Q: What surface does the starting minibinder cover on this target, a bacteriophage protein from Achromobacter?
Target sequence: MSGKFRVDRLEGVLASINELVKKQVLVGVPDSAPDRDEGPLSNAQIGYILEHGSPANNLPPRPHLLPGVQDARPKVEPELQAGVNAALDGDTQKVDTRLSRAGIVAASAVKAKINSNIQPALADRTLEDRRRRGVTRENTLVDTGQYRNSITYVVRKKG
Starting binder sequence: QDYFYFDGDSFFFAINLSKRIIKKNIKEFIDRKIDEIKNSDFDDETKKKALKLIEKLRKVVER

The two are predicted to dock like this:
Amino acid sequence: MSGKFRVDRLEGVLASINELVKKQVLVGVPDSAPDRDEGPLSNAQIGYILEHGSPANNLPPRPHLLPGVQDARPKVEPELQAGVNAALDGDTQKVDTRLSRAGIVAASAVKAKINSNIQPALADRTLEDRRRRGVTRENTLVDTGQYRNSITYVVRKKG
Amino acid sequence: QDYFYFDGDSFFFAINLSKRIIKKNIKEFIDRKIDEIKNSDFDDETKKKALKLIEKLRKVVER
């Protein structure tokens, strides 16, 4: 009875840890993301070019995905730890919830990095014209607002 | 290990659970459960079943 119950709880923990070690949190542009309104490039291709640059087109790297996730680490790591603790409680649904919260935090930080490093002047130009005349430069050829809006997270099984 | 993934249609950065965090937390859990099982008043059959499950858990996290 109590010993049989404790064995059943250990079986649940084993199942939850088996699921946990197979999962990963992906942050970026999924293939299900809406296409761009215009242009030959997808948001995923734009993200790759922004992150890594394009020497053939004289485009320097504008890192945002990696640095955004790194900025989020202090908030992401507690959520991942909570996912491990949920698995040790045998709670598979809570594992998924905590991994999703890690993804939400990381995706939000990436969007913030895009705004601060790539598009904040362009994204806010119309609103600033309403309030007060600010200096805004049109120095990008790419609508990074559509790219920024395509950033999300996915929790899925590894490979 | 964290990595970039790009296949032309999707572009991601993969956040994986740190092996250090997984191993540490699970090792602490395993050590605590072994002590609980050995110090319990469970019969020998129940203790053997529980310790087998603990060993399976250890192996899952070691690949």
């Amino acid at each position: 009875m109590s010993g049989k119950f404790r064995v059943d709880r250990l079986e649940g923990v084993l199942a939850s840890i088996n699921e946990l070690v197979k999962k990963q949190v992906l942050v970026g542009v999924p293939d299900s993301a809406p296409d761009r309104d215009e242009g030959p490039l997808s948001n995923a291709q734009i993200g790759y070019i922004l992150e890594h640059g394009s020497p053939a087109n004289n485009l320097p790297p504008r890192p945002h995905l990696l640095p955004g996730v790194q900025d989020a680490r202090p908030k992401v790591e507690p959520e991942l730890q909570a996912g491990v603790n949920a698995a040790l409680d045998g709670d598979t649904q809570k594992v998924d919830t905590r991994l999703s919260r890690a993804g939400i935090v990381a995706a939000s930080a990436v969007k913030a990095k895009i705004n601060s490093n790539i598009q904040p002047a362009l994204a806010d130009r119309t609103l600033e014209d309403r309030r007060r005349r600010g200096v805004t430069r049109e120095n990008t050829l790419v609508d990074t607002g559509q790219y920024r809006n395509s950033i999300t997270y996915v929790v899925r099984k590894k490979g | 290990q964290d990595y970039f993934y790009f296949d032309g249609d999707s572009f991601f950065f993969a956040i994986n659970l740190s092996k250090r965090i997984i191993k540490k937390n699970i090792k602490e859990f395993i050590d605590r459960k072994i002590d609980e099982i050995k110090n319990s008043d469970f019969d020998d059959e129940t203790k053997k079943k529980a310790l087998k499950l603990i060993e399976k858990l250890r192996k899952v996290v070691e690949r």

A: The binder's second strand pairs with the target strand around V25 and V27, while its two helices lie against target helices bearing L10, L14, V84 and L88. All structures and outcomes here are computed and would need experiments to confirm them.

Q: Each candidate mutates the baseline, the best binder so far. Strand residue I15 touches target V25 and V69, and second-helix V60 touches target N18 and V21. Do I15L and V60I together weaken predicted binding?

A: No, it stays about equal. L15 keeps the backbone bond to target V25, and I60 also reaches target I17. Both swaps conserve greasy character, and neither is kept.

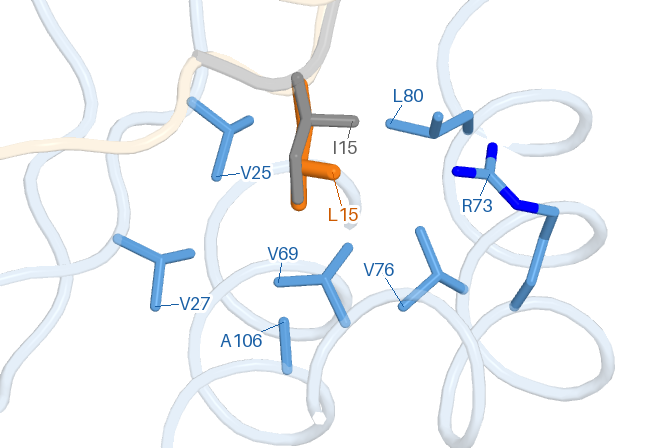
I15L near target V25 and V69, with the old side chain gray, the new one orange and target residues blue. These views use one predicted model apiece and draw its polar contacts as dashes; the description keeps to bonds found in a majority of the models.

Q: First-strand F4 rests on target E51, H52, L65 and L66, while loop residue D9 only grazes the target. Is predicted binding preserved, improved or reduced by F4Y with D9N?

A: Preserved. Y4 hydrogen-bonds to target E51 but leaves the leucines, perhaps an even trade. N9 stays peripheral.

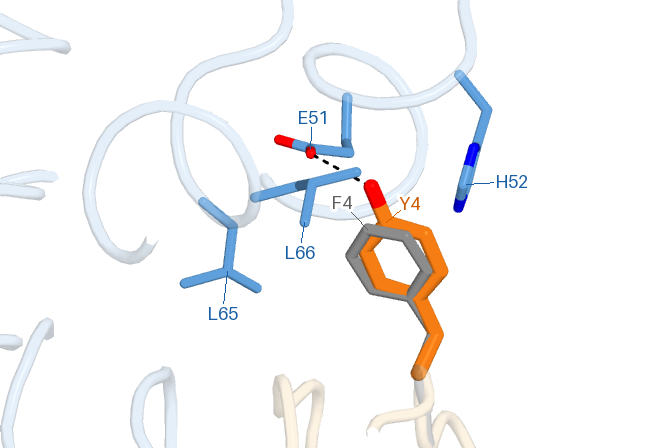
F4Y beside target E51, H52, L65 and L66.

Q: Strand residue N16 hydrogen-bonds to target Q24, and first-helix F29 sits against target L10, V13 and L88. Should I expect N16Q with F29W to change binding?

A: Yes, for the worse in the model. Q16 bonds to target K158 instead, and W29 loses target L10. The larger ring may fit poorly, but either mutation could be responsible.

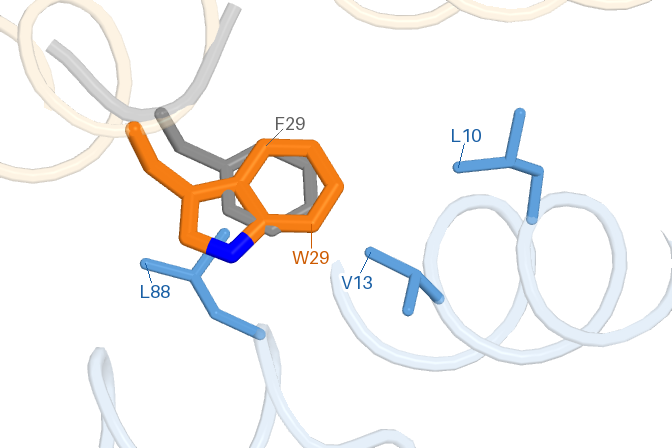
F29W with target L10, V13 and L88.

Q: Strand residue F13 pairs with target V27 and covers L65, L66 and V69. Claim: F13L binds better than the baseline. Agree?

A: Disagree; the prediction is about equal. Leucine retains those contacts, so a ring seems unnecessary here.

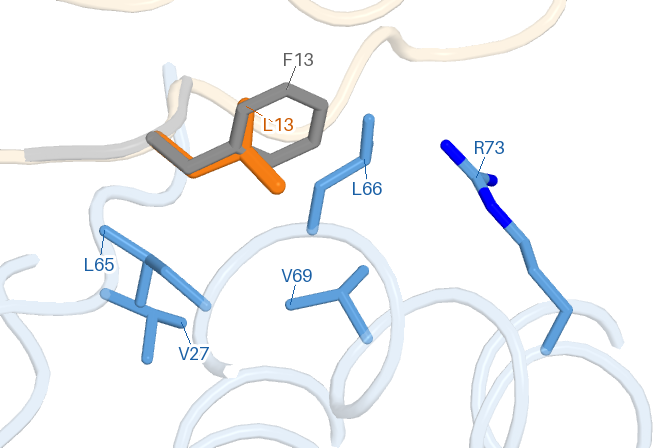
F13L among target V27, L65, L66 and V69.

Q: Loop residue S10 lies against target P30 and D31. Does S10Q make the binder less effective?

A: No, it is modelled as equally effective. Glutamine hydrogen-bonds to target D31 and the P30 backbone, but such bonds may only replace bonds to water.

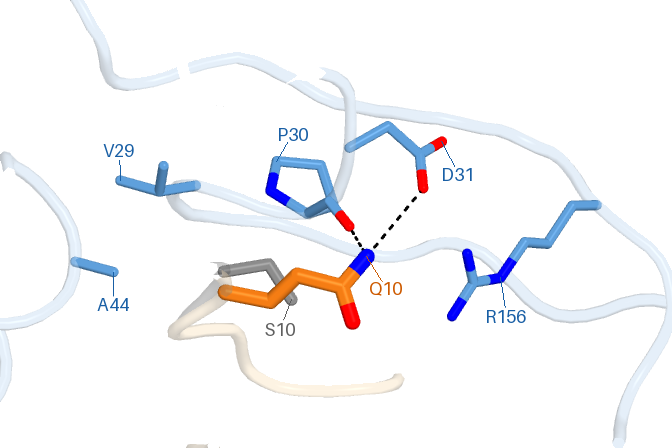
S10Q near target P30 and D31.

Q: Back to F13 on its hydrophobic patch, along with second-helix V61, which has no steady target contact. How does binding fare with F13V and V61Y?

A: It is predicted to fall. V13 keeps the same partners and Y61 gains none. Valine may fill the space less well than leucine, though the tyrosine could also be the cause.

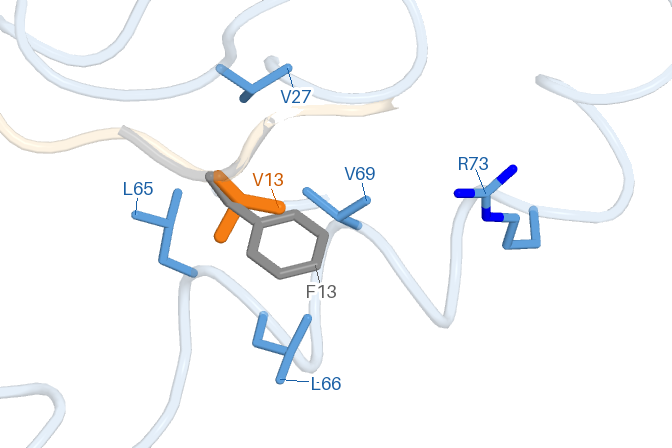
F13V facing target L65, L66 and V69.

Q: Binder D2 forms a salt bridge with target R73. Strand residue F11 pairs with target V29 and nestles among A44, G47, Y48, E51, H52 and L65. Should D2Q with F11I leave binding intact?

A: Yes, computed binding is about the same. The salt bridge goes, but I11 holds the backbone bond and target A44, Y48 and L65. Neither the charge nor the ring looks essential.

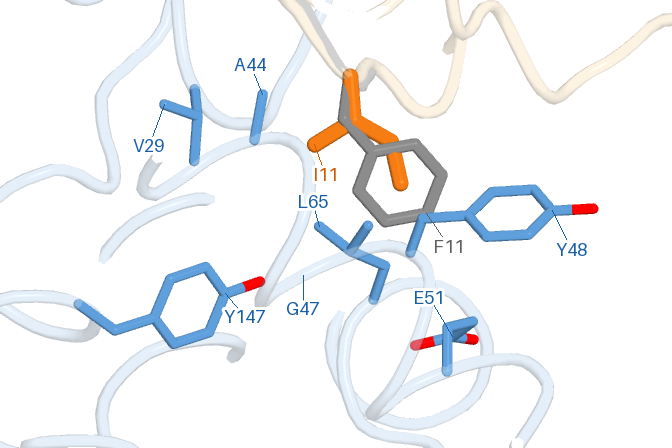
F11I amid target V29, A44, Y48 and L65.

Q: F29 and second-helix L53 both touch target L10, with L53 also meeting E11. Claim: F29P with L53A beats the baseline.

A: Disagree; predicted binding is worse. P29 loses steady contact, and A53 merely brushes target L14. Both remove hydrophobic bulk, and proline may distort the helix, so their shares are unclear.

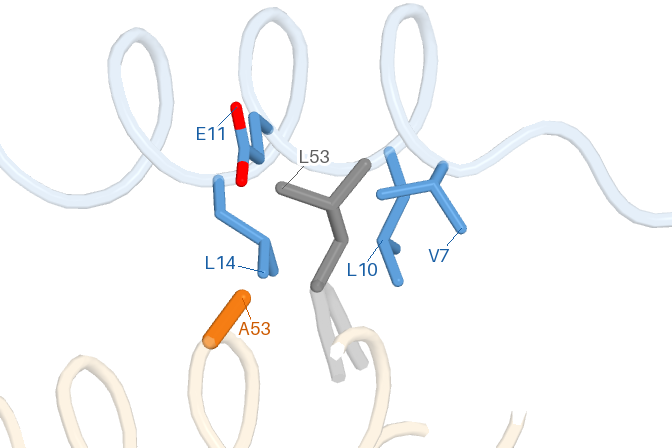
L53A opposite target L10, E11 and L14.

Q: Returning to F11, between target A44, Y48 and L65, does F11M alone weaken binding?

A: No, the prediction is level. Methionine keeps those partners and reaches target Y147 while leaving E51 and H52. This pocket apparently accepts several hydrophobic shapes.

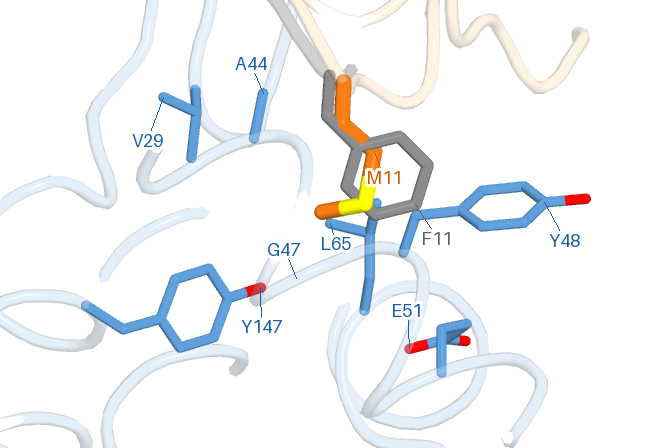
F11M with target A44, Y48, L65 and Y147.

Q: First-strand F6 leans on target A44, Q45 and Y48. Is binding preserved, improved or reduced after F6Y?

A: Preserved, in the model. Y6 retains only target Y48, suggesting that the aromatic contact may be enough.

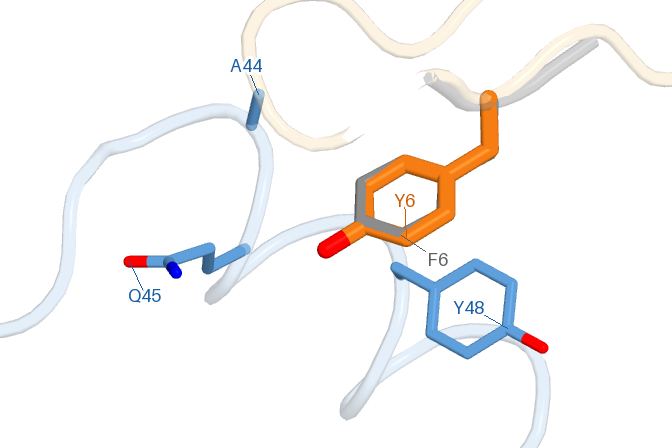
F6Y alongside target A44, Q45 and Y48.

Q: First-helix I37 makes no steady contact with the target. Should I expect I37G to change binding?

A: Yes, it is predicted to worsen. Glycine makes no contact either, and binder I54 loses target L10. The effect is probably indirect, since glycine destabilizes helices and may loosen the binder's core.

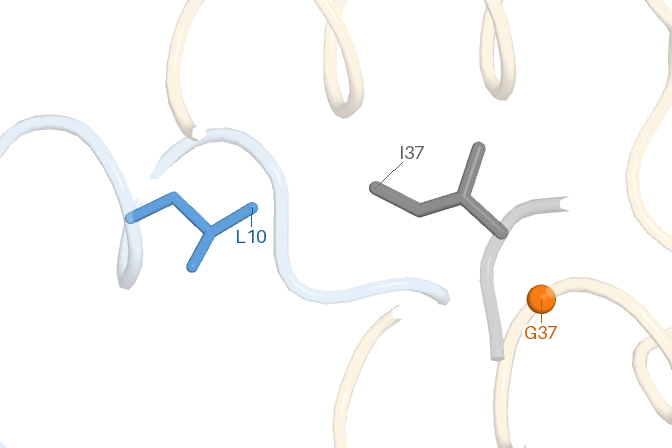
I37G, shown with target L10.

Q: Strand residue F12 spans target L26 through P30 and touches V154, while second-helix K49 skims target V7. Claim: F12Y with K49E improves on the baseline.

A: Disagree; modelled binding is weaker. Y12 holds only target L26, and E49 remains marginal. The hydroxyl may not suit this nonpolar surface, although the charge reversal could contribute.

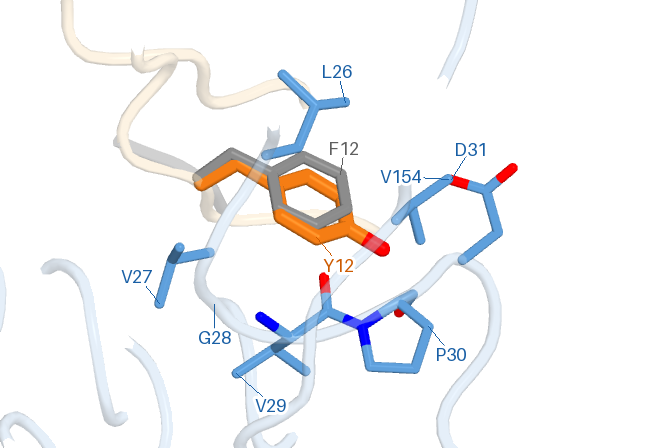
F12Y over target L26 through P30 and V154.

Q: F29 again, against target L10, V13 and L88. Does F29I by itself make the binder less effective?

A: Yes, far less in the prediction. Isoleucine only grazes target L88. Every replacement at this position loses target L10, suggesting that phenylalanine's reach and shape matter more than greasiness alone.

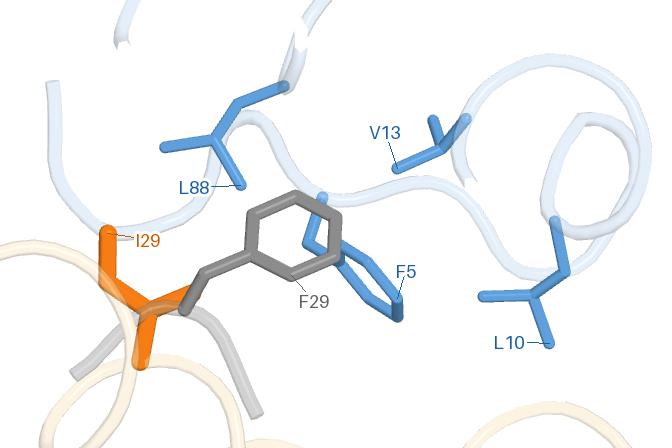
F29I near target L10, V13 and L88.

Q: F4 covers target E51, H52, L65 and L66, and first-helix I26 meets target I17 and L88. What follows from F4H with I26P?

A: A large predicted drop. H4 keeps only target L66, and P26 has no steady contact. Proline probably disrupts the helix, but histidine's part cannot be separated out.

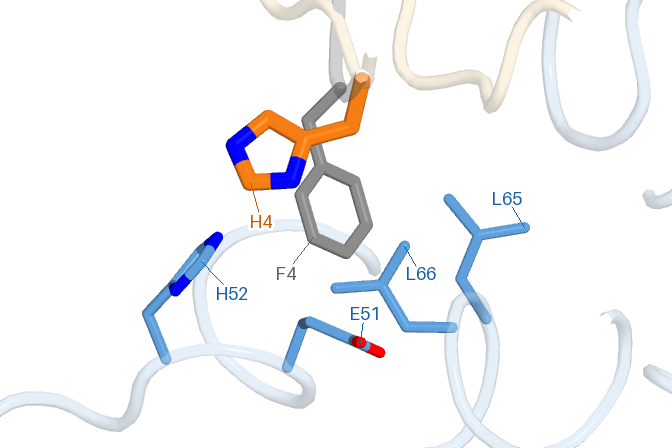
F4H beside target E51, H52, L65 and L66.

Q: First-helix N25 hydrogen-bonds to target Q81 and N85 and touches V84. Second-helix L57 contacts target L14 and I17. Should I expect N25L with L57I to leave binding intact or change it?

A: Change it, for the better in the model, and both enter the baseline. L25 gives up the hydrogen bonds but stays on target V84. I57 meets target V13 and L14, while binder V60 picks up I17. Better nonpolar packing may explain it, though neither mutation earns the credit alone.

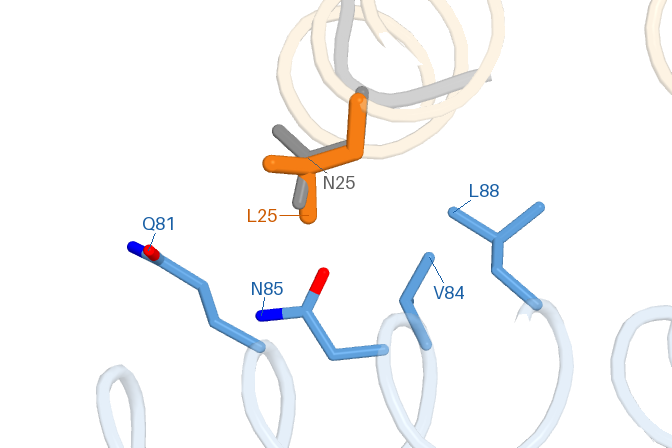
N25L with target Q81, V84, N85 and L88.

Q: L53 lies along target L10 and E11. Claim: L53F binds better than this baseline.

A: Disagree; it is predicted to bind worse. Phenylalanine keeps both and touches target V7 too, so the contacts don't explain the loss. The ring may be awkward between helices.

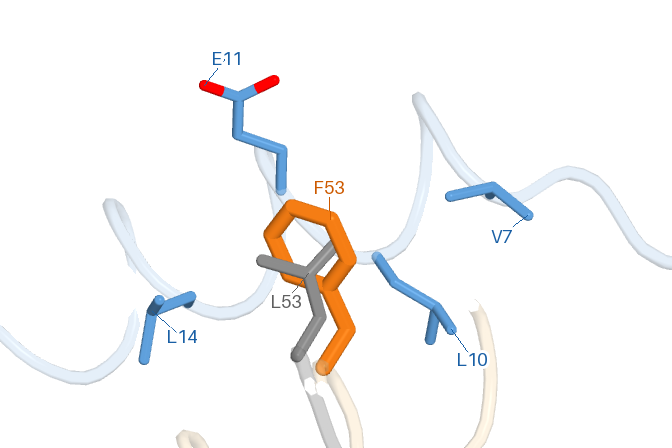
L53F against target V7, L10 and E11.

Q: I57 now sits on target V13 and L14. Does I57H weaken binding?

A: Yes, greatly, as modelled. Histidine lies against target L10, E11 and L14, while binder L53 loses L10 and binder F42 leaves target S2 and R6. A polar ring probably suits this greasy face badly and shifts the fit.

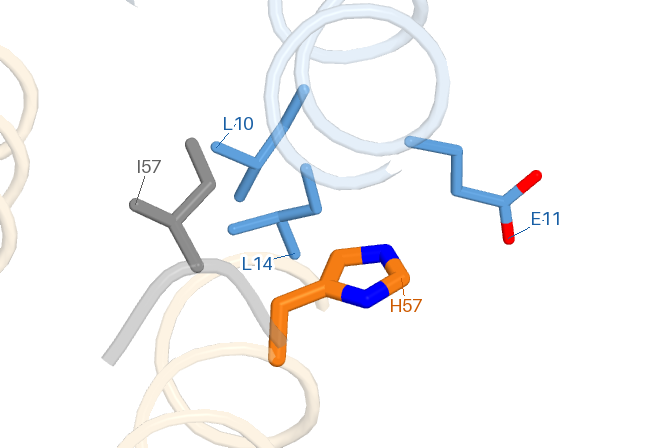
I57H near target L10, E11 and L14, with the old binder laid onto the new pose.

Q: First-helix I21 touches target Q81. Is binding preserved, improved or reduced following I21M?

A: Improved, by prediction, and the mutation is kept. Methionine adds target L80, probably because its longer, flexible chain reaches further. Binder N16 also regains its bond to target Q24.

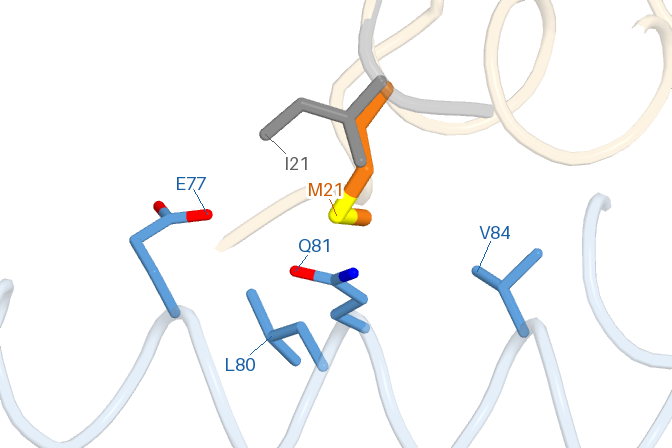
I21M next to target L80 and Q81.

Q: Which design is best overall?

A: The one carrying I21M, N25L and L57I. It has a confidently modelled interface and is predicted to bind far better than the start.
Final sequence: QDYFYFDGDSFFFAINLSKRMIKKLIKEFIDRKIDEIKNSDFDDETKKKALKLIEKIRKVVER

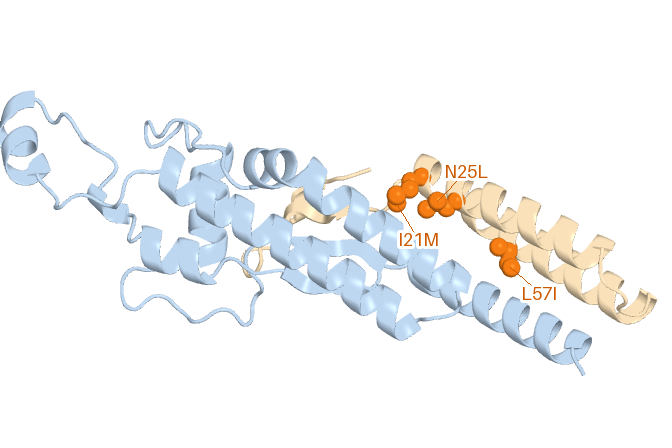
The final complex, with the target pale blue, the binder pale orange and the mutated side chains as orange spheres.

Q: So what does this target want from a binder?

A: The predictions favor a strand paired with target V25, V27 and V29 through binder positions 15, 13 and 11. Its side chains should be hydrophobic, with some latitude: phenylalanine, methionine or isoleucine at 11, and phenylalanine or leucine at 13. Phenylalanine is the safer choice at 12, and binder positions 4 and 6 tolerate either it or tyrosine.

The helices look more selective. The predictions favor binder F29 against target L10, V13 and L88, binder L53 on target L10, and binder M21 reaching target L80. They also favor the pairing of binder L25 and I57, on target V84 and L14 respectively.

Extra hydrogen bonds at the rim bring no predicted gain. The things to avoid are proline or glycine in the first helix, replacing F29, an aromatic ring at 53 and a polar ring at 57.